Reading the interface between a nanobody and a bacterial antitoxin

The starting design is a 113-residue nanobody, modelled against a mostly helical surface of its target, the antitoxin component of a toxin-antitoxin system (TIGR02293 family) from Pseudomonadota.

Starting nanobody: DVQLQASGGGSVQAGGSLRLSCVASQNDFLRGYMGWYRQVPGSQRERVALILYGIELQAGSVEGRFTISRDNAKNSIYLQMNNLKPEDSAVYYCRAKYGNDYWGQGTQVTVSS

Target: MSEVHTGKLSSVERVQLTRVIMSILDSWGMTAKQQVDLLNLPPKTPSRALRRYREDTPFPQTNEVDERLEHIVGIVDALRTTYPHNPAMGALWMKQRNKQFQDRSPLRVMVDEGLDGMMRIRAHLDCAYDWFNDSRTGASGK

Backbone model:
Amino acid sequence: MSEVHTGKLSSVERVQLTRVIMSILDSWGMTAKQQVDLLNLPPKTPSRALRRYREDTPFPQTNEVDERLEHIVGIVDALRTTYPHNPAMGALWMKQRNKQFQDRSPLRVMVDEGLDGMMRIRAHLDCAYDWFNDSRTGASGK
Amino acid sequence: DVQLQASGGGSVQAGGSLRLSCVASQNDFLRGYMGWYRQVPGSQRERVALILYGIELQAGSVEGRFTISRDNAKNSIYLQMNNLKPEDSAVYYCRAKYGNDYWGQGTQVTVSS
């Protein structure tokens, strides 16, 4: 379990996080359906709810959504570490087909495989995360 | 051990500004969760701003007047406090958490009317 807890945010803080997450998913070129699925939002989430998440409404506070948020922010952080001066390269990497993922993009892996896909992509990008969550040895954030 | 050194406090008139600084002894430490908290005697510490995996958030209680930021080259986080009010007077603490949970020693901010 991550030491950082999105469930401990105030409503105001959570609205701010929600807006940033929507901006990130938009920058990755995700469709509304892909965003709903990736975030584990209710399947019938209307487009107007997604618009309100970009404005003033926090994501539902459930364990399922919060787990997805943790991995999204972890992936974003790892991309910033990998491409510290070029955030466009991080977004490009997420969208480009990659032989390491059977010619799927990292984004496609996450859409196809849900939470397991998000964990795979995060582990690929971030040795510290990978070390904490399986047997692989690497430098920690300490 | 990781050490967090908070500084930049002082006395200021209402409406003024201060910038608090917090320097970490280890560079990789400024990942994950970082935050600024404040405490008046007899009250619980109140979070006023945080960085959650590089995402900068602020508390509703400060009504957009405080901005947290990070400078990885200087191994530091900052709290820019604008339009200060007497009710902002408190000891301000920085916190960093990634695995272990570390706190700075605090820096006093006093806002006079």

Residues are numbered sequentially along each chain, not by an antibody scheme. The binder's CDR2 loop supplies most of the interface. Its Leu52, Ile55 and Leu57 cover a hydrophobic patch formed by the target's Leu9, Leu17, Val20 and Val73. Nearby, binder Tyr53 rests against target Val73 and Asp77, and binder Leu50 against target Glu13. The backbone at binder Gly54 and Gln58 hydrogen-bonds to target Arg80 and Gln16, respectively.

Around this core, binder Tyr33 lies against target Val4, and salt bridges join the binder's Arg31, Arg47 and Lys97 to the target's Asp126, Glu13 and Glu3, in that order. However plausible they look, all the structures and binding effects here are computed predictions, not measurements.

Round 1. Q: What happens when the binder takes Ile55→Val and Gln58→Tyr in CDR2, together with Tyr98→His in CDR3? A: Predicted affinity increases, and this becomes the best design so far. The smaller Val55 still covers target Leu17, Val20 and Val73, and Tyr58 keeps the backbone hydrogen bond to target Gln16. His98 gives up a faint contact with target Ala128, while binder Glu63 gains a salt bridge to target Arg19. That bridge may contribute, but no single swap can be credited.

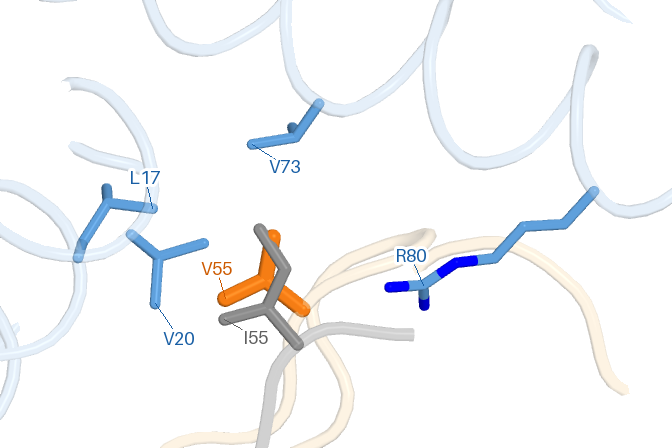
Ile55→Val beside target Leu17, Val20 and Val73, with the old side chain in gray, the new one in orange and target residues in blue. Throughout, dashed lines are the polar contacts of just the one model drawn; a bond that most other predictions lack is treated as absent in the text.

Round 2. Q: How does Tyr58→Phe, which removes a hydroxyl from CDR2, fare? A: It is predicted to be harmless, but brings no gain, so Tyr58 stays. Both residues bond to target Gln16 through their backbone, as glutamine did, which probably explains why the hydroxyl matters little.

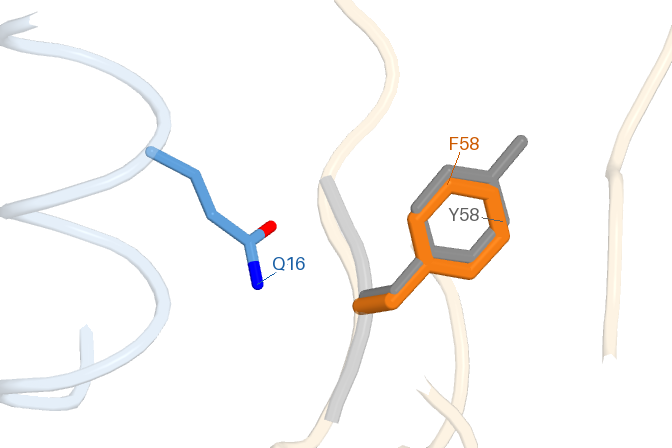
Tyr58→Phe next to target Gln16.

Round 3. Q: What does Gly99→Trp do in CDR3? A: The design ranks far lower, and the swap is dropped. Gly99 has no lasting contact with the target, yet the tryptophan variant cannot be placed reliably. Lost contacts do not explain this; the loop may need glycine's flexibility or lack room for a large ring.

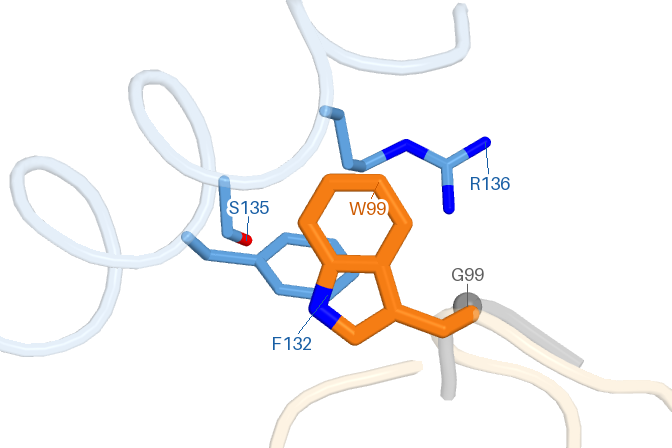
Gly99→Trp, overlaid on the earlier pose near target Phe132, Ser135 and Arg136.

Round 4. Q: What follows from putting a positive charge in CDR2 with Tyr53→Arg? A: Predicted affinity decreases sharply, so tyrosine stays. Its ring lies across target Val73, Gly74 and Asp77, whereas the arginine variant has no dependable binding pose. Arginine might seem a natural partner for that aspartate, but a glycine leaves a flat spot on a helix, which probably suits a ring better.

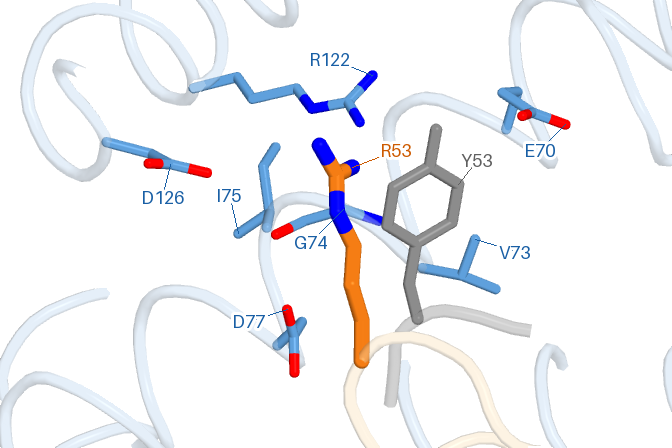
Tyr53→Arg, overlaid on the earlier pose beside target Glu70, Val73, Gly74 and Asp77.

Round 5. Q: How do Gly54→Trp, Leu57→Arg and Tyr58→Trp act together in CDR2? A: They are predicted to destabilize the complex greatly, and none is kept. Before the swaps, Leu57 nestles among target Leu9, Glu13, Gln16 and Leu17, while binder positions 54 and 58 make backbone hydrogen bonds to target Arg80 and Gln16. Afterwards, no convincing arrangement emerges. A charge among leucines and the added bulk are both possible causes, which this round cannot separate.

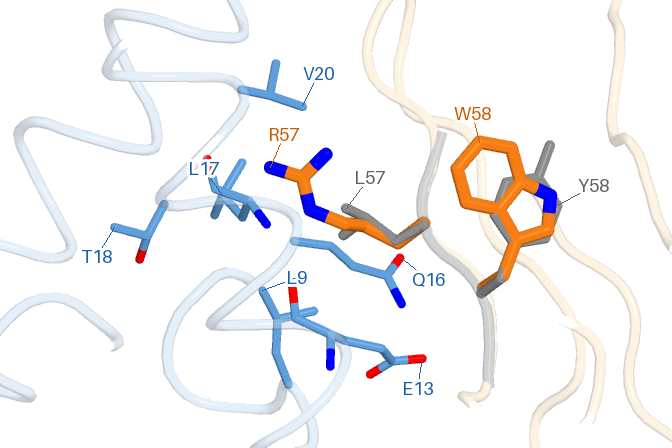
Leu57→Arg and Tyr58→Trp, overlaid on the earlier pose near target Leu9, Glu13, Gln16 and Leu17.

Round 6. Q: What about Leu57→Phe alone, which keeps this CDR2 position hydrophobic? A: It is predicted to be very harmful, and leucine remains. The fit against target Leu9, Glu13, Gln16 and Leu17 gives way to an uncertain pose. Shape seems to count as well as hydrophobicity: a broad, rigid ring may not settle where a branched chain does.

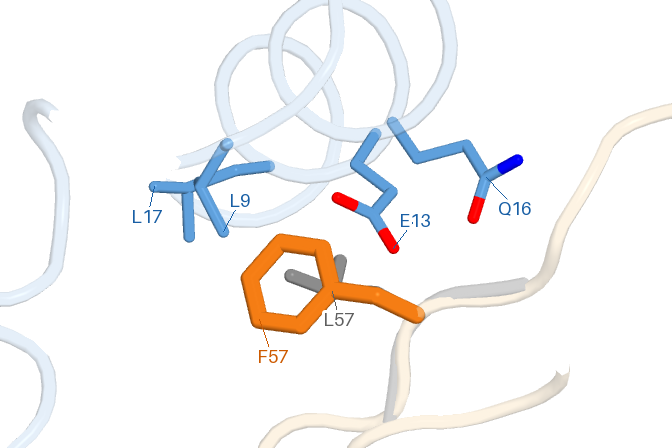
Leu57→Phe, overlaid on the earlier pose among target Leu9, Glu13, Gln16 and Leu17.

Round 7. Q: How does CDR2 respond to a negative charge, Tyr53→Asp? A: This variant ranks far lower and is discarded. Tyrosine covers target Val73, Gly74 and Asp77, but with aspartate the binder finds no trustworthy position. The short side chain probably cannot span that surface, and target Glu70 and Asp77 may repel it.

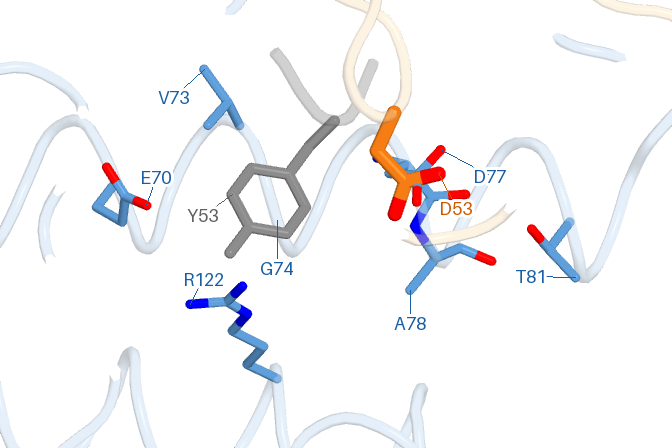
Tyr53→Asp, overlaid on the earlier pose near target Glu70, Val73, Gly74 and Asp77.

Round 8. Q: What comes of one swap in each CDR, namely Tyr33→Thr, Leu50→Tyr and Lys97→Gln? A: Predicted affinity is about unchanged, and the swaps are not carried forward. Tyr33 rests on target His5 in the best design so far, while Thr33 only grazes target Val4. Tyr50 trades leucine's faint touch on target Leu9 for packing against that valine. Gln97 stays against target Glu3 and bonds to the same valine's backbone. Elsewhere, binder Glu63 bonds to target Gln16 and binder Trp103 meets target Met1, so gains and losses may cancel.

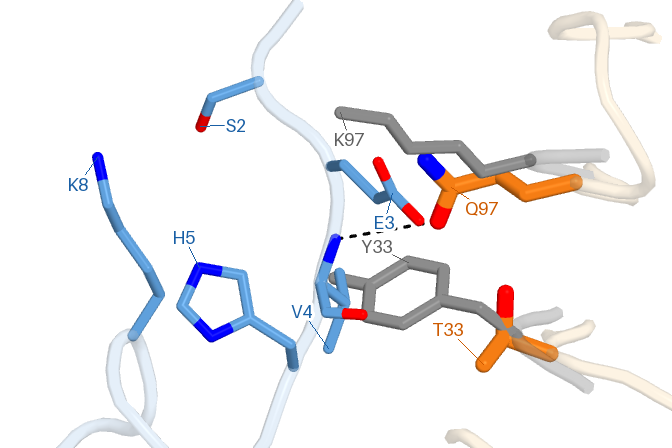
Lys97→Gln and Tyr33→Thr near target Glu3, Val4 and His5.

Round 9. Q: What is the effect of Met34→Ser in CDR1? A: The design ranks higher and becomes the best design so far. Neither residue makes steady contact with the target, so the effect is presumably indirect. Binder Arg31 now lies against target Asp77 and forms a salt bridge with it, while binder Tyr53 loses its contact there. A smaller side chain may let CDR1 settle differently.

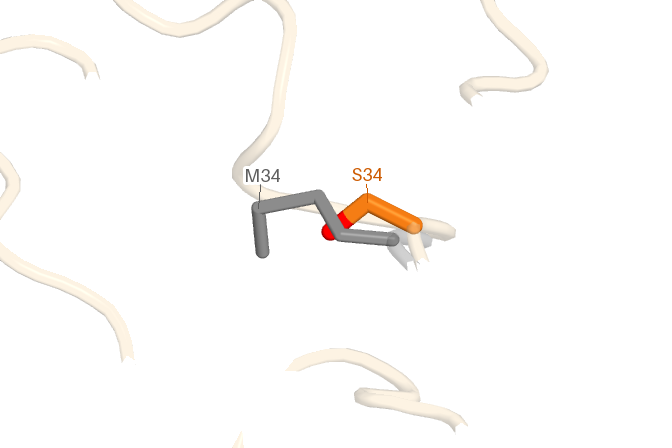
Met34→Ser, with no target residue close enough to be drawn.

Round 10. Q: What does Glu56→Pro do in the middle of CDR2? A: It is predicted to stabilize the complex and joins the best design so far. Glu56 forms a salt bridge with target Arg80, whereas Pro56 merely brushes target Gln16. Binder Gly54 also loses its backbone hydrogen bonds to target Val73 and Arg80. Binder Tyr53 returns to target Asp77, where binder Arg31 stops packing but keeps its salt bridge. These contacts hardly explain a gain; perhaps proline stiffens the loop in a useful shape.

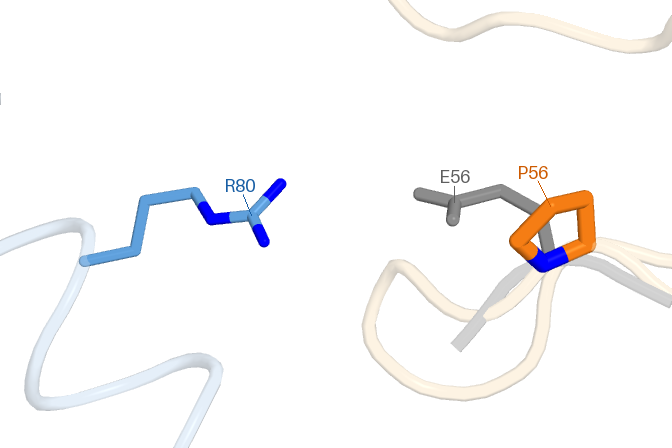
Glu56→Pro near target Arg80.

Round 11. Q: How does CDR1 take the removal of a hydroxyl in Tyr33→Phe? A: Predicted affinity decreases steeply, so Tyr33 is retained. Tyrosine leans on target His5, and the phenylalanine variant has no well-defined pose. The contacts do not show why. Since threonine is tolerated alongside other swaps in round 8, the position may prefer some polar character.

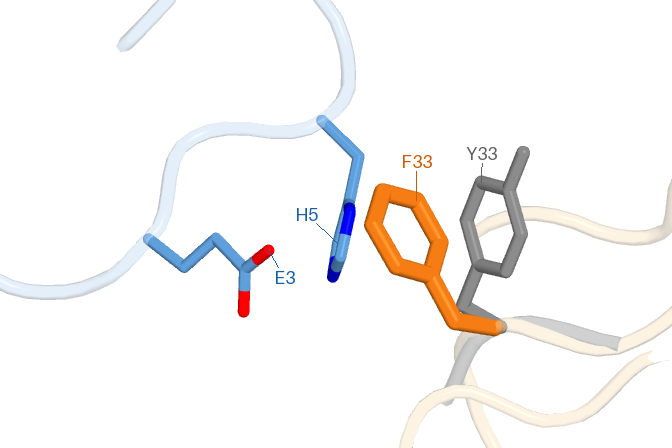
Tyr33→Phe, overlaid on the earlier pose beside target Glu3 and His5.

Round 12. Q: What if Tyr33→His in CDR1 accompanies Leu52→Tyr and Tyr53→Trp in CDR2? A: The design ranks about the same and is not adopted. The binder shifts, and positions 33 and 52 leave target His5: His33 skims target Glu70, and Tyr52 meets target Leu17, Glu70 and Val73. Trp53 still covers target Glu70, Val73 and Gly74, but hydrogen-bonds to target Glu70 in place of Arg122 and reaches target Phe132. Binder Tyr37 gains contact with target Val4 and Thr6, and binder Arg95 with that threonine, while binder Lys97 loses its bridge to target Glu3. This looks like an alternative fit of similar quality.

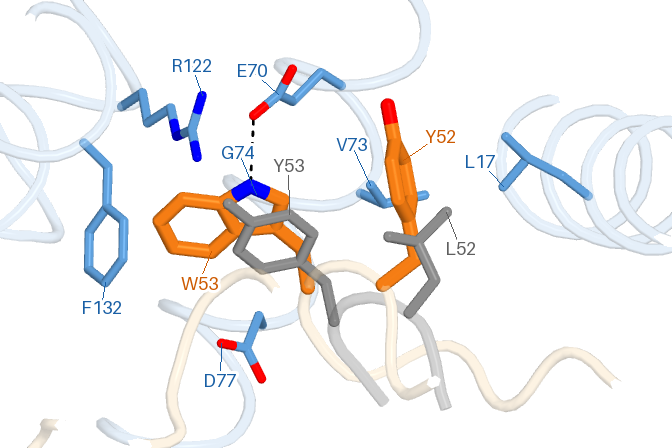
Tyr53→Trp and Leu52→Tyr among target Leu17, Glu70, Val73, Arg122 and Phe132.

Round 13. Q: How does another proline in CDR2, Val55→Pro, turn out? A: It is predicted to be severely harmful and is left behind. Val55 sits against target Val20 and Val73, while the proline variant cannot be positioned with confidence. Both isoleucine and valine reach this patch, so consecutive prolines may bend the loop away from it.

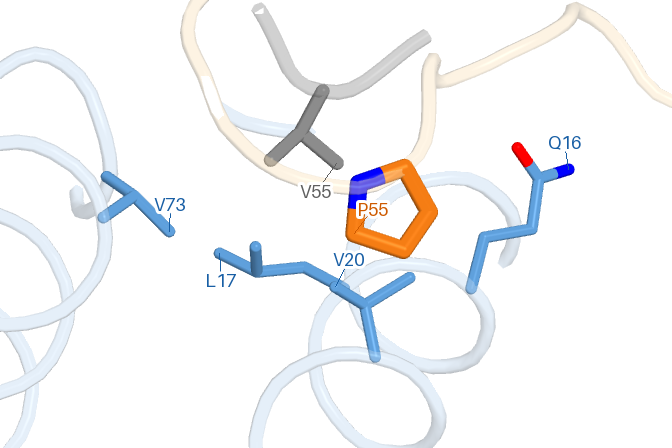
Val55→Pro, overlaid on the earlier pose near target Leu17, Val20 and Val73.

Round 14. Q: What does reversing a CDR3 charge with Lys97→Glu do? A: Predicted affinity holds roughly level, and lysine stays. Lys97 pairs with target Glu3 and lies against His5. Glu97 instead pairs with target Lys8 and hydrogen-bonds to that histidine, while binder Leu50 gains contact with target Glu13. The target's N-terminal stretch offers both charges, which probably lets either residue find a partner.

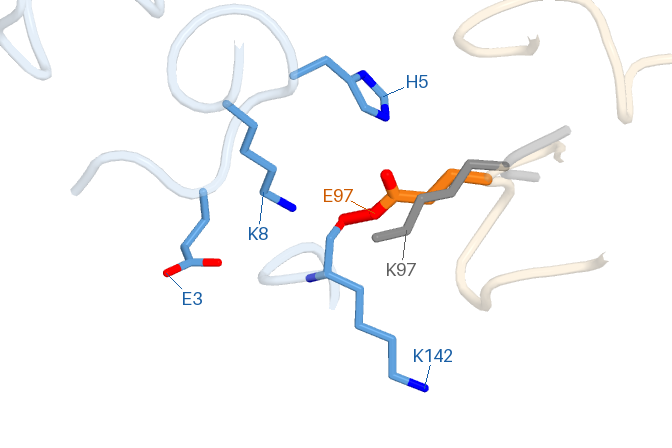
Lys97→Glu near target Glu3, His5 and Lys8.

Round 15. Q: And if Lys97→Glu comes with Phe29→Val in CDR1 and His98→Tyr in CDR3? A: Together they are predicted to be harmless but no help, so none is kept. Glu97 again exchanges target Glu3 for Lys8, and binder positions 29 and 98 have no stable target contact before or after. Binder Arg31 loses its bridge to target Asp77 with no evident net cost.

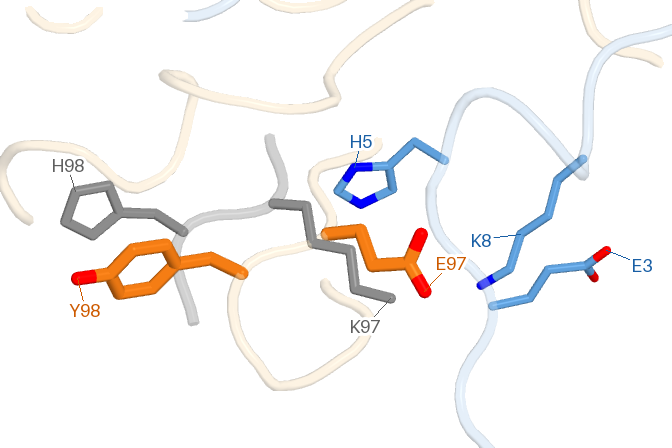
Lys97→Glu and His98→Tyr, with target Glu3, His5 and Lys8.

Round 16. Q: What happens when Tyr53→Phe keeps the CDR2 ring but drops its hydroxyl? A: The swap is predicted to destabilize the complex strongly and is rejected. Tyr53 spans target Glu70, Val73, Gly74 and Asp77 and hydrogen-bonds to target Arg122; with phenylalanine, the pose becomes unreliable. Taken with the arginine, aspartate and tryptophan variants, this suggests a need for a ring that can also form a hydrogen bond.

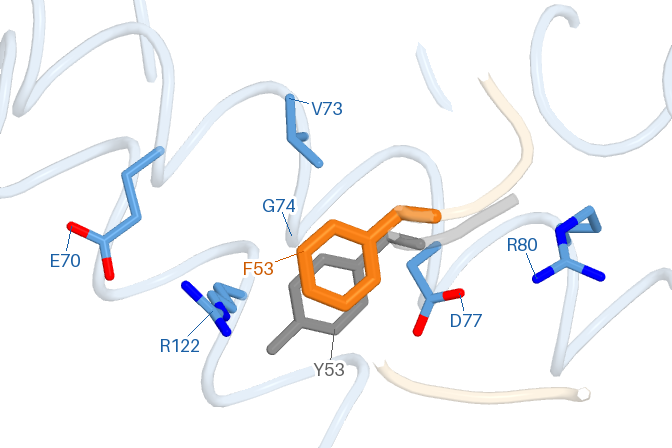
Tyr53→Phe among target Glu70, Val73, Gly74, Asp77 and Arg122.

Round 17. Q: How do Leu50→Phe, Gly54→Asp and Leu57→Ile combine in CDR2? A: The design ranks far lower and is set aside. Asp54 replaces glycine's light touch on target Asp77 with a salt bridge to target Arg80, but positions 50 and 57 both lose target Leu9. The pose shifts, taking binder Leu52 from target His5 to Val73 and bringing binder Tyr53 onto target Val76 and Arg80. Binder Arg31 loses its bridges to target Asp77 and Asp126. The new contacts apparently cannot repay these losses.

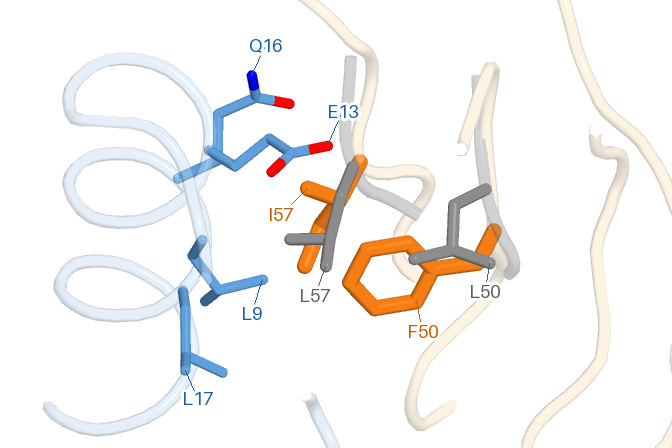
Leu57→Ile and Leu50→Phe near target Leu9, Glu13, Gln16 and Leu17.

Round 18. Q: What results from Tyr33→His in CDR1 with Gly54→Ile and Leu57→Ile in CDR2? A: Predicted affinity decreases, and the swaps are not kept. Binder His33 and Tyr53 gain hydrogen bonds to target Glu70, and Ile54 covers target Val76, Asp77 and Arg80, where glycine hardly reaches. However, binder positions 33 and 52 leave target His5, and Ile57 again misses target Leu9. That repeated loss suggests leucine's branching fits better, although no variant tests Leu57→Ile alone.

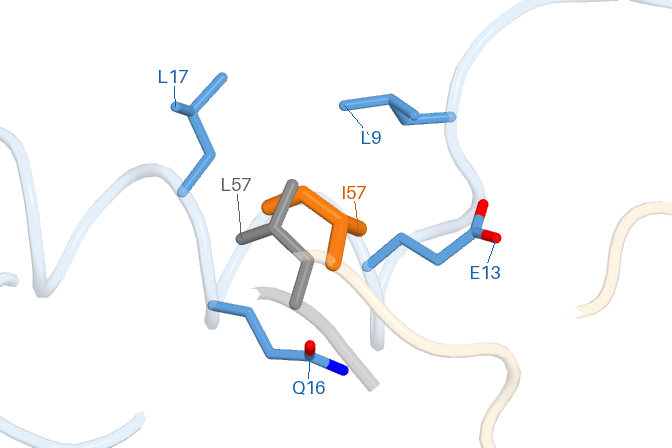
Leu57→Ile beside target Leu9, Glu13, Gln16 and Leu17.

The best design overall is the one from round 10. It carries Met34→Ser, Ile55→Val, Glu56→Pro, Gln58→Tyr and Tyr98→His, ranks far higher than the start, and has a confidently predicted interface.

Final nanobody: DVQLQASGGGSVQAGGSLRLSCVASQNDFLRGYSGWYRQVPGSQRERVALILYGVPLYAGSVEGRFTISRDNAKNSIYLQMNNLKPEDSAVYYCRAKHGNDYWGQGTQVTVSS

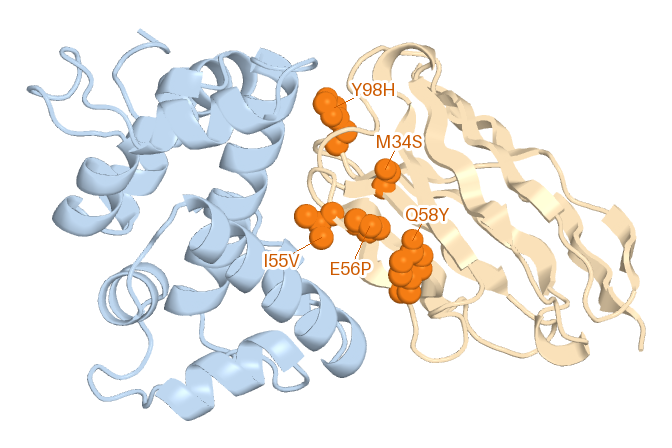
The whole final complex, with the target in pale blue, the binder in pale orange and side chains that differ from the start as orange spheres.

For this target, the predictions favor a closely fitted CDR2. Binder position 53 seems to need a hydrogen-bonding aromatic residue, such as tyrosine, lying over target Val73 and Gly74. A branched aliphatic residue at binder position 55 suits target Val20 and Val73, and leucine at 57 suits target Leu9 and Leu17. Position 58 acts through its backbone. Binder Ser34 and Pro56 are each predicted to be helpful, probably through loop shape.

Around that core, the favored design pairs charges: binder Arg31 with target Asp77 and Asp126, and the binder's framework Arg47, Glu63 and Arg70 with target Glu13, Arg19 and Asp77, respectively. Binder Tyr33 and Leu52 rest on target His5, and binder position 97 accepts either charge.

The predictions argue against phenylalanine at binder positions 33, 53 or 57, arginine or aspartate at 53, proline at 55 and tryptophan at 99. Glycine is the safer choice at 54, since every replacement ranks lower, though each comes with other swaps. Extra contacts at the edge appear to be worth little when they disturb the fit of the core.